Student: How does a nanobody grip a mostly helical surface where tyrosines and small hydrophobic residues lie among charged side chains? Covering the greasy parts risks burying a charge without a partner. The target is a primosomal protein N C-terminal domain-containing protein from Bacillaceae.

Target: MTLITVAHQEAPAAAKTAEKIAAYMRKQLSNEAVVLGPVASPIARLHDRYRYQCMIKYKREPNVTAALKAVIDRYQADAAHGGAAITVDTNPYMMM

Starting nanobody: EVQLVESGGGLVQAGGSLRLSCVASGISISTNLLAWYRQPPGNERDWVATIARSSTAYADSVKGRFTVSRDNAKNTLYLQMNSLEPEDTATYYCWDFDNDIWGQGTLVTVSS

Predicted structure:
Amino acid sequence: MTLITVAHQEAPAAAKTAEKIAAYMRKQLSNEAVVLGPVASPIARLHDRYRYQCMIKYKREPNVTAALKAVIDRYQADAAHGGAAITVDTNPYMMM
Amino acid sequence: EVQLVESGGGLVQAGGSLRLSCVASGISISTNLLAWYRQPPGNERDWVATIARSSTAYADSVKGRFTVSRDNAKNTLYLQMNSLEPEDTATYYCWDFDNDIWGQGTLVTVSS
């Protein structure tokens, strides 16, 4: 399983970015993978940031790592300029 | 007004090469996440390659044979296809993640 968290100072921007990422992951992965969300994080606001999360459930998806890397690369500089910050957790046991 | 247009498809013999182009208009694609997909006749649309700011990724079936690249001065995404096989026969589509738009597709037919 993989948890994707999108953080932004504005809730609509975090939600919209999370929606785009979820739609992208659905295009990249087979119909056997499940993309859940996006939903607001249980801790919806922390340190002036709103967070939205997508969960990806899969068994054998050879493309998942490459798909995630492309998203991280796309948003890498955006956070420093007021854009969305993306985090990926491949062991989401700590998810609330 | 925003549009992606693919070109460069055609008929080619196995072992041959083609370069596909995807020209964007109405938007800049210089920092966008862009991808190529293909749809073989009678089948689902499959991912082929992705390019982001500094990284590329490929489906296993095309690694080592296909190269995705971008020319920002021309606002164009490319797919260089080498060592083509009949299994590469498909309509090839470009897709812009940032704007969620598709091109119209360009047909590639690889004969044995």
């Amino acid at each position: 399983m993989t948890l994707i968290t999108v953080a932004h100072q504005e809730a609509p921007a975090a939600a919209k970015t999370a929606e785009k990422i979820a739609a992208y992951m659905r295009k990249q992965l087979s119909n056997e993978a499940v993309v859940l969300g996006p939903v607001a994080s249980p801790i919806a606001r922390l340190h002036d940031r709103y967070r939205y999360q997508c969960m990806i459930k899969y068994k054998r998806e050879p493309n998942v790592t490459a798909a995630l890397k492309a998203v991280i690369d796309r948003y890498q500089a955006d956070a420093a300029h007021g854009g969305a910050a993306i985090t990926v957790d491949t062991n989401p046991y700590m998810m609330m | 007004e925003v549009q992606l247009v693919e070109s460069g498809g055609g008929l080619v013999q196995a072992g041959g090469s083609l370069r596909l182009s995807c020209v964007a208009s109405g938007i800049s694609i210089s920092t966008n996440l862009l991808a190529w997909y293909r749809q073989p006749p009678g089948n689902e649309r499959d991912w082929v390659a992705t390019i982001a700011r500094s990284s590329t990724a490929y489906a296993d079936s095309v690694k080592g044979r296909f190269t995705v690249s971008r020319d920002n001065a021309k606002n164009t995404l490319y797919l260089q296809m080498n060592s083509l096989e009949p299994e590469d026969t498909a309509t090839y589509y470009c897709w812009d993640f940032d704007n969620d738009i598709w091109g119209q597709g360009t047909l590639v037919t690889v004969s044995s």

Tutor: The problem is to match shape and charge together. All structures and outcomes here are computed, not measured. Numbering runs sequentially along each chain, not by an antibody scheme. Each trial mutates the binder and is compared with the reference, the best design so far.

Student: Binder D100, in CDR3, forms a salt bridge with target K27. After the D100W mutation, does predicted binding go down?

Tutor: Yes, sharply, and no reliable pose emerges. Tryptophan removes the charge and adds bulk, and either could be responsible.

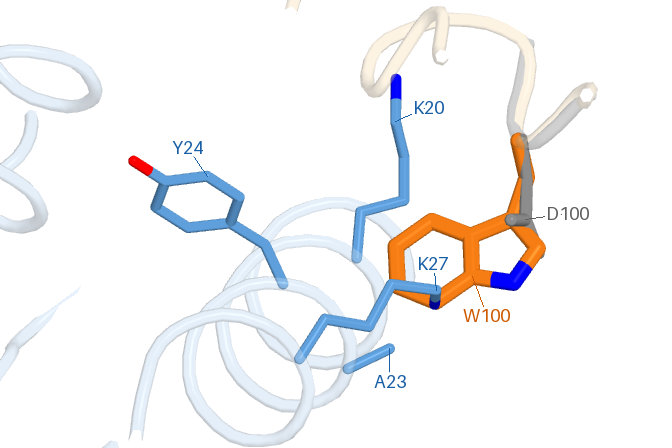
D100W laid onto the earlier pose near target K20, Y24 and K27, with the old side chain gray, the new one orange and target residues blue. The close-ups each come from a single predicted structure, whose polar contacts are dashed; the discussion ignores those that don't recur across predictions.

Student: In CDR1, L33 rests against target Y24, A70, V71 and R74; in CDR2, A57 touches target A66. Does L33I+A57R strengthen or weaken the modelled complex?

Tutor: It weakens it. I33 keeps the same neighbors and R57 hydrogen-bonds to target Q28 and N63, but binder W47 leaves N63 and binder S55 loses its side-chain bond to target D73. The new bonds may not repay those losses.

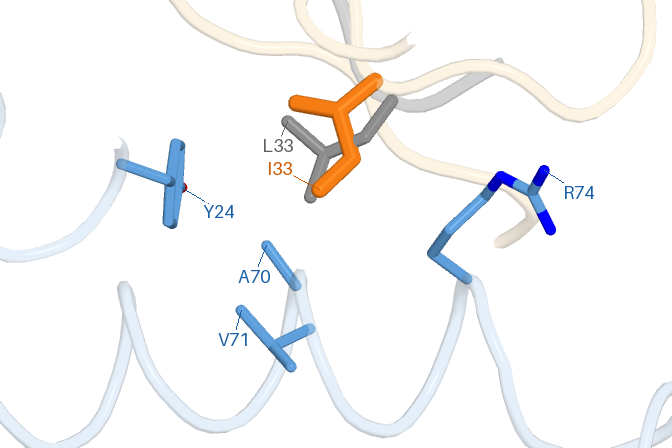
L33I beside target Y24, A70, V71 and R74.

Student: Binder A35 has no steady contact, S54 bonds to target D73 through backbone and side chain, and A57 touches A66. Is A35S+S54K+A57G a predicted improvement?

Tutor: Yes, and it becomes the reference. S35 grazes target Y24 and Q28, K54 keeps the backbone bond, G57 only brushes A66, and binder W47 gains a hydrogen bond to Q28. Lysine may suit the acidic neighborhood, but no mutation can be credited separately.

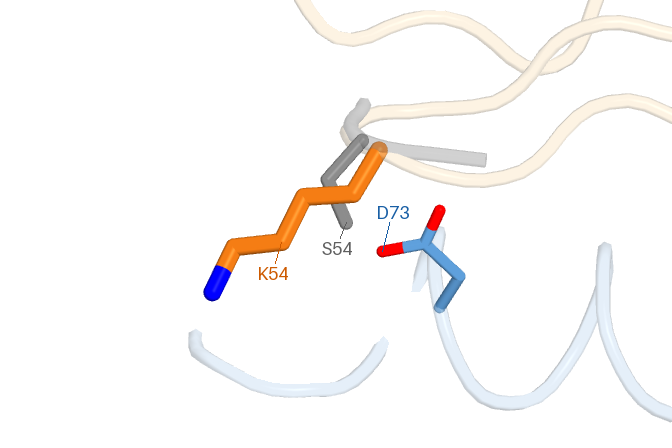
S54K beside target D73.

Student: Binder S35 only grazes target Y24 and Q28. In the model, does S35N tighten or loosen the complex?

Tutor: It tightens it and is carried forward. N35 hydrogen-bonds to Y24, probably because the longer amide reaches where serine cannot. The gain comes despite binder W47 losing its Q28 bond and binder F97 leaving target I21.

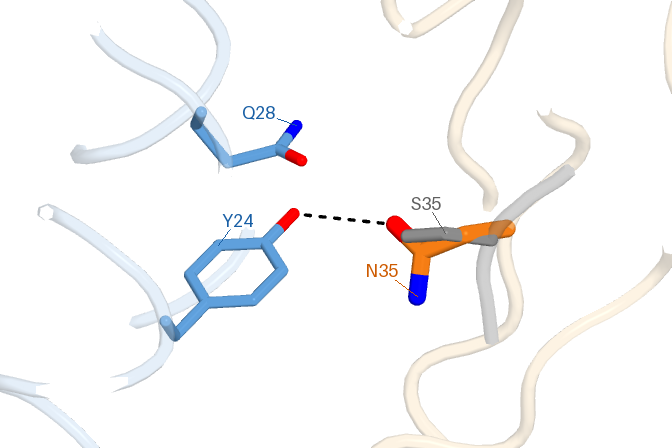
S35N beside target Y24 and Q28.

Student: Binder N32 brushes target R74, and A52 sits against target A70 and D73. Binder R53 hydrogen-bonds to D73 and the R74 backbone, and forms a salt bridge with target D78. Would N32T+A52K+R53G be expected to raise or lower binding?

Tutor: Lower it greatly, with no trustworthy pose. Lysine may crowd the space alanine fits, while glycine gives up the salt bridge.

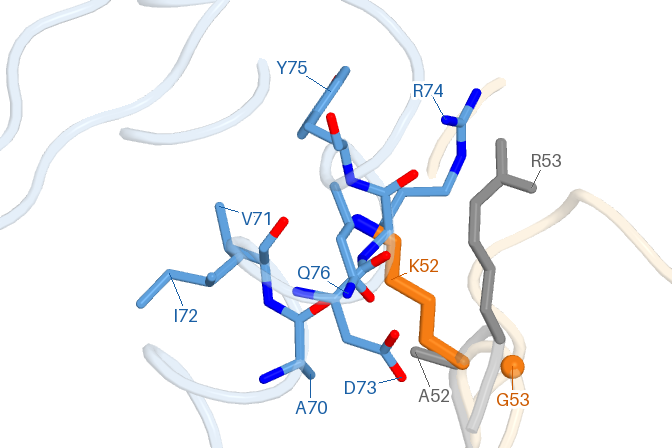
A52K+R53G laid onto the earlier pose near target A70, D73 and R74.

Student: Binder L33 covers the target patch around Y24 and A70, and S55 hydrogen-bonds to D73. After L33S+S55K, does predicted binding fall?

Tutor: Yes, steeply, and the model cannot place the binder confidently. Serine would leave that patch poorly covered, and lysine may be too long for position 55.

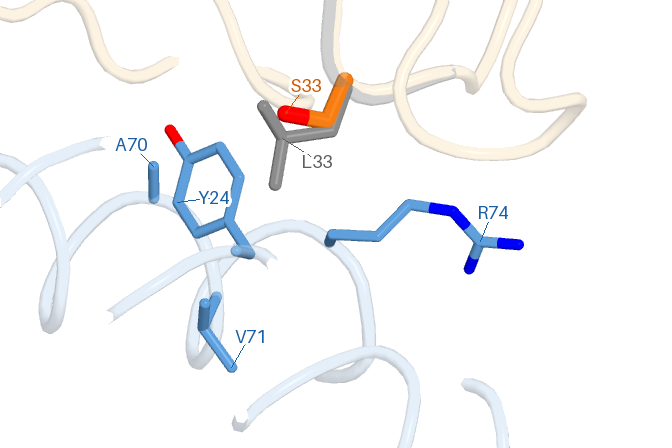
L33S laid onto the earlier pose near target Y24, A70, V71 and R74.

Student: Binder T50 skims target Y24, Q28 and A70. Binder D98 pairs with target R74 and bonds through its backbone to target K20. Does T50I+D98E strengthen or weaken the predicted complex?

Tutor: It weakens it greatly. I50 meets A70 and E98 keeps the aspartate's contacts, but binder N35 loses its Y24 bond and S55 sits less snugly against D73. Either new shape might shift the fit; the contacts hardly explain so large a drop.

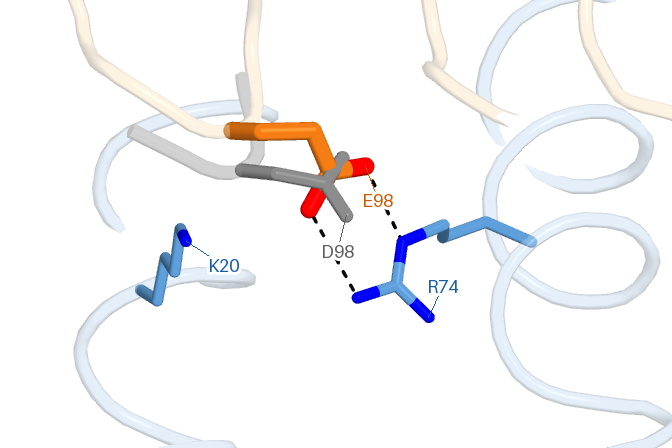
D98E beside target K20 and R74.

Student: Binder T50 has only those light contacts, and S55 bonds to D73 through backbone and side chain. Does T50L+S55A improve on the reference in the predictions?

Tutor: Yes, and it is the new reference. L50 lies against target A66 and A70, and A55 keeps the backbone bond. Binder N35 settles against Y24, though L33 leaves V71. Leucine plausibly suits the flat alanine surface, and the serine hydroxyl appears dispensable, but their effects are not separated.

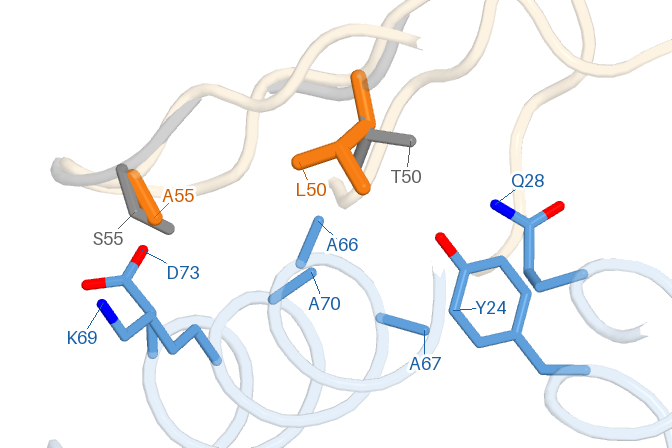
T50L+S55A near target A66, A70 and D73.

Student: Binder L33 now touches target Y24, A70 and R74, and L50 covers A66 and A70. Does L33Y+L50I tighten or loosen the modelled complex?

Tutor: It loosens it severely, leaving no dependable pose. Tyrosine may be too large, and isoleucine, branching nearer the backbone, may fit differently from leucine.

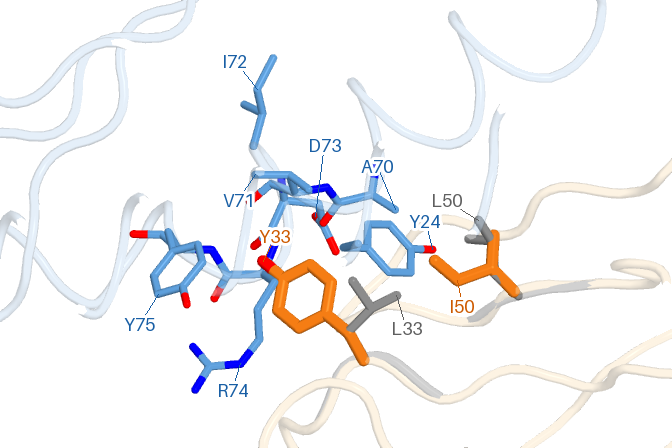
L33Y+L50I laid onto the earlier pose near target Y24, A70 and R74.

Student: Binder L33 has those same contacts, and R53 spans target D73, R74 and D78. Should L33V+R53D raise or lower predicted binding?

Tutor: Lower it by a wide margin, with no credible pose. Aspartate would bring negative charge near D73 and D78, likely repelling them, and valine has less reach than leucine.

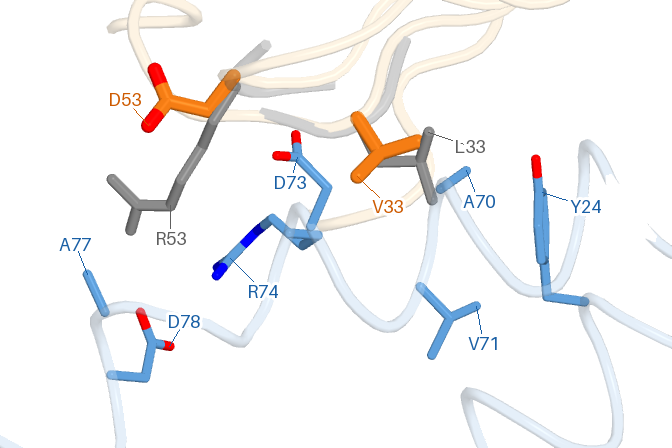
L33V+R53D laid onto the earlier pose near target Y24, D73, R74 and D78.

Student: Binder N32 brushes R74, L50 covers A66 and A70, and F97 nestles against target K20, Y24 and Y75. After N32H+L50F+F97I, does predicted binding drop?

Tutor: Yes, a long way. H32 still only brushes R74, and F50 adds target K69, but I97 retains only Y24. Losing the ring at 97 may outweigh the extra contact at 50.

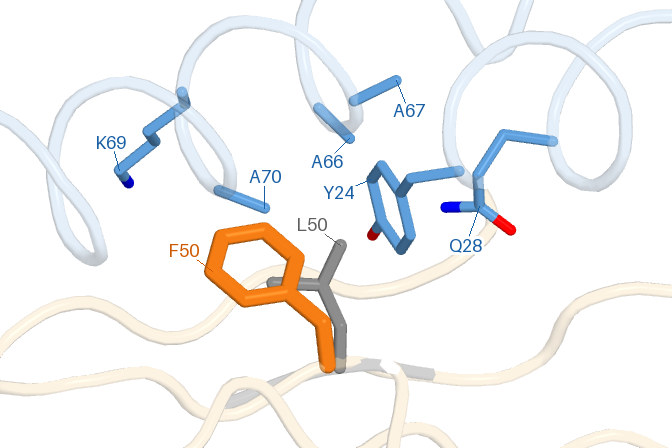
L50F near target A66, K69 and A70.

Student: Binder A52 touches target D73, and W95 lies against target Y24 and K27. Does A52N+W95I strengthen or weaken the computed complex?

Tutor: It weakens it markedly. I95 makes no steady contact, and N52 only grazes A70 and D73. Binder R53 and K54 lose their backbone bonds to D73, and the D78 salt bridge goes. Asparagine may displace CDR2 while isoleucine leaves a gap; new polar links to target Q28 and K27 do not compensate.

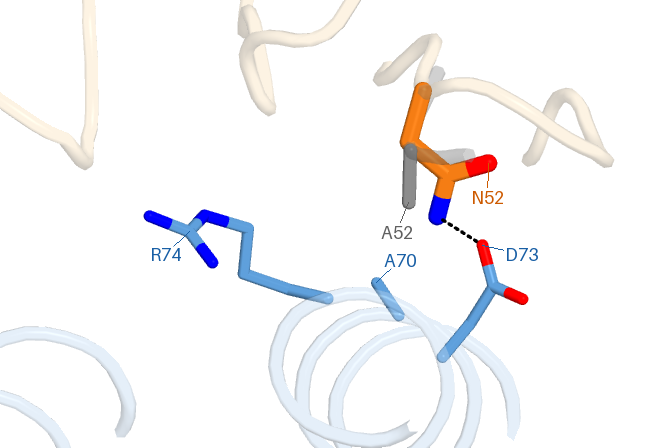
A52N beside target A70, D73 and R74.

Student: Binder L50 covers A66 and A70, with A52 against D73. Is L50T+A52G a predicted improvement?

Tutor: No, it is a large step backward. T50 hydrogen-bonds to Q28 but gives up the alanine surface, G52 scarcely reaches D73, and binder A55 loses its backbone bond there. Smaller side chains probably leave the interface underfilled.

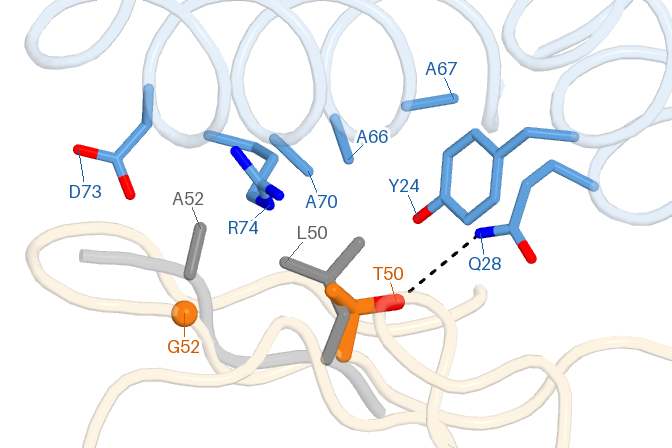
L50T+A52G near target Q28, A66, A70 and D73.

Student: Binder L50 covers the target alanines, R53 pairs with D78, and F97 touches K20, Y24 and Y75. In the model, does L50F+R53F+F97S tighten or loosen the complex?

Tutor: It loosens it greatly. F50 adds K69, and F53 meets target A77 but has no salt bridge. S97 keeps only Y24, and binder D98 loses its bond to K20. Added hydrophobic contact seems a poor exchange for those losses.

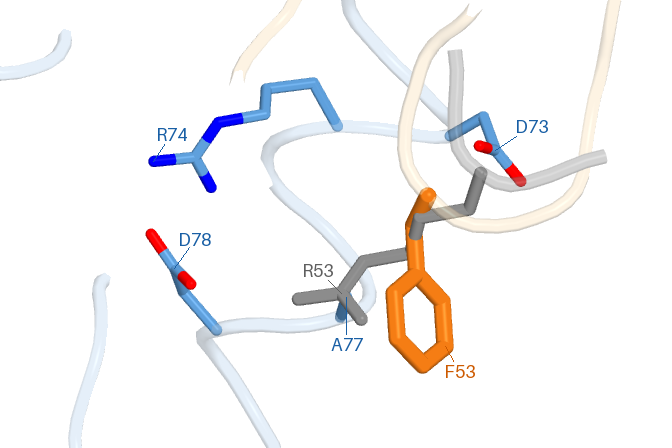
R53F beside target D73, R74, A77 and D78.

Student: Binder R53 pairs with D78 but lies near the like charge of target R74, and K54 bonds to D73 through its backbone. Would R53S+K54G be expected to raise or lower binding?

Tutor: Lower it, most likely. Both keep their backbone bonds to D73, but A55 loses its own, and the salt bridge disappears. Positive charge here seems worth any repulsion from R74.

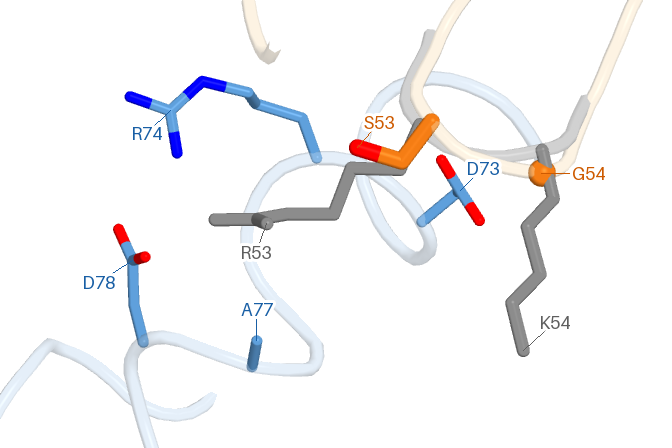
R53S+K54G near target D73, R74 and D78.

Student: Binder R53 pairs with D78, F97 touches K20, Y24 and Y75, and D98 pairs with R74. After R53W+F97I+D98N, does predicted binding decline?

Tutor: Yes, drastically, with no convincing pose. Removing both charged side chains along with the ring at 97 probably takes away too much support.

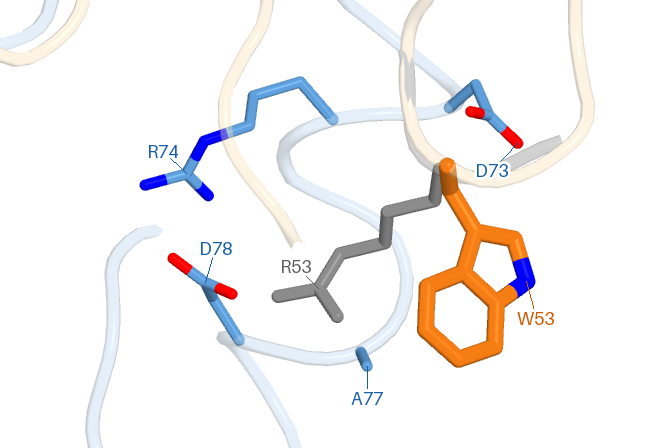
R53W laid onto the earlier pose near target D73, R74 and D78.

Student: Binder L50 covers A66 and A70, and R53 reaches D78. Does L50W+R53N strengthen or weaken the modelled complex?

Tutor: It weakens it. W50 spreads to K69 and D73 and bonds to the A66 backbone, while N53 bonds to the D73 and R74 backbones. The missing salt bridge may outweigh these contacts, so tryptophan's own effect remains unclear.

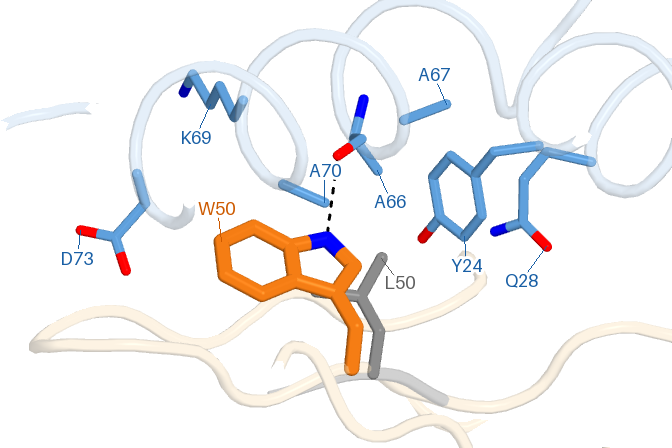
L50W near target A66, K69, A70 and D73.

Student: Binder N32 brushes R74, R53 spans D73, R74 and D78, and A55 bonds to D73 through its backbone. Is N32D+R53G+A55S a predicted improvement?

Tutor: No, it is a step backward. D32 still only brushes R74, and G53 has no steady contact. S55 bonds to D73 by its side chain instead, while binder A52 and K54 lose their contacts there. Glycine may leave the loop too flexible.

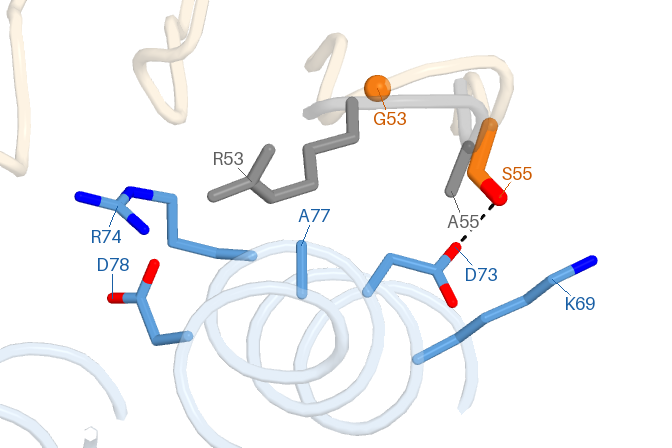
R53G+A55S near target D73, R74 and D78.

Student: Which design is best overall?

Tutor: The one carrying A35N+T50L+S54K+S55A+A57G. It is predicted to bind far better than the start, with a confidently modelled interface.

Its sequence: EVQLVESGGGLVQAGGSLRLSCVASGISISTNLLNWYRQPPGNERDWVALIARKATGYADSVKGRFTVSRDNAKNTLYLQMNSLEPEDTATYYCWDFDNDIWGQGTLVTVSS

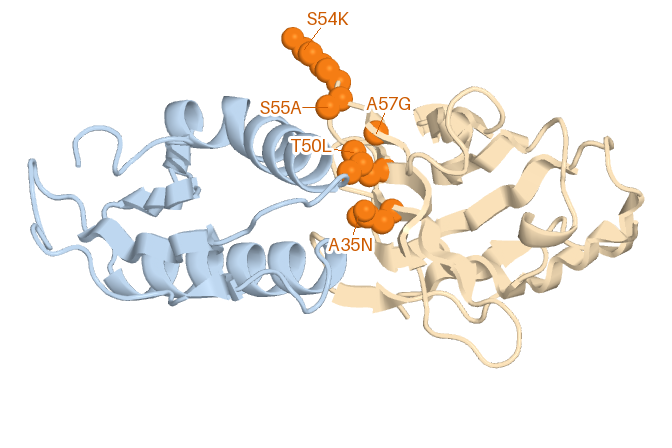
The whole final complex, with the target pale blue, the binder pale orange and side chains that differ from the start as orange spheres.

Student: What does this target want from a binder?

Tutor: The predictions favor surrounding target Y24 with leucine at binder position 33, a hydrogen-bonding asparagine at 35, and aromatic rings at 95 and 97. Binder Y37, W47 and W102 support the region around target K27 and Q28, while leucine at 50 covers target A66 and A70.

They also favor a compact alanine at 52, backbone bonds from binder 53 to 55 onto target D73, arginine at 53 for target D78, and aspartate at 98 for target R74.

They argue against removing that arginine, shrinking the aromatics, replacing L33 or A52, and putting tryptophan at 100. Only S35N and D100W are tested alone, so the other preferences are inferred from combinations, where extra contacts often fail to repay the loss of existing ones.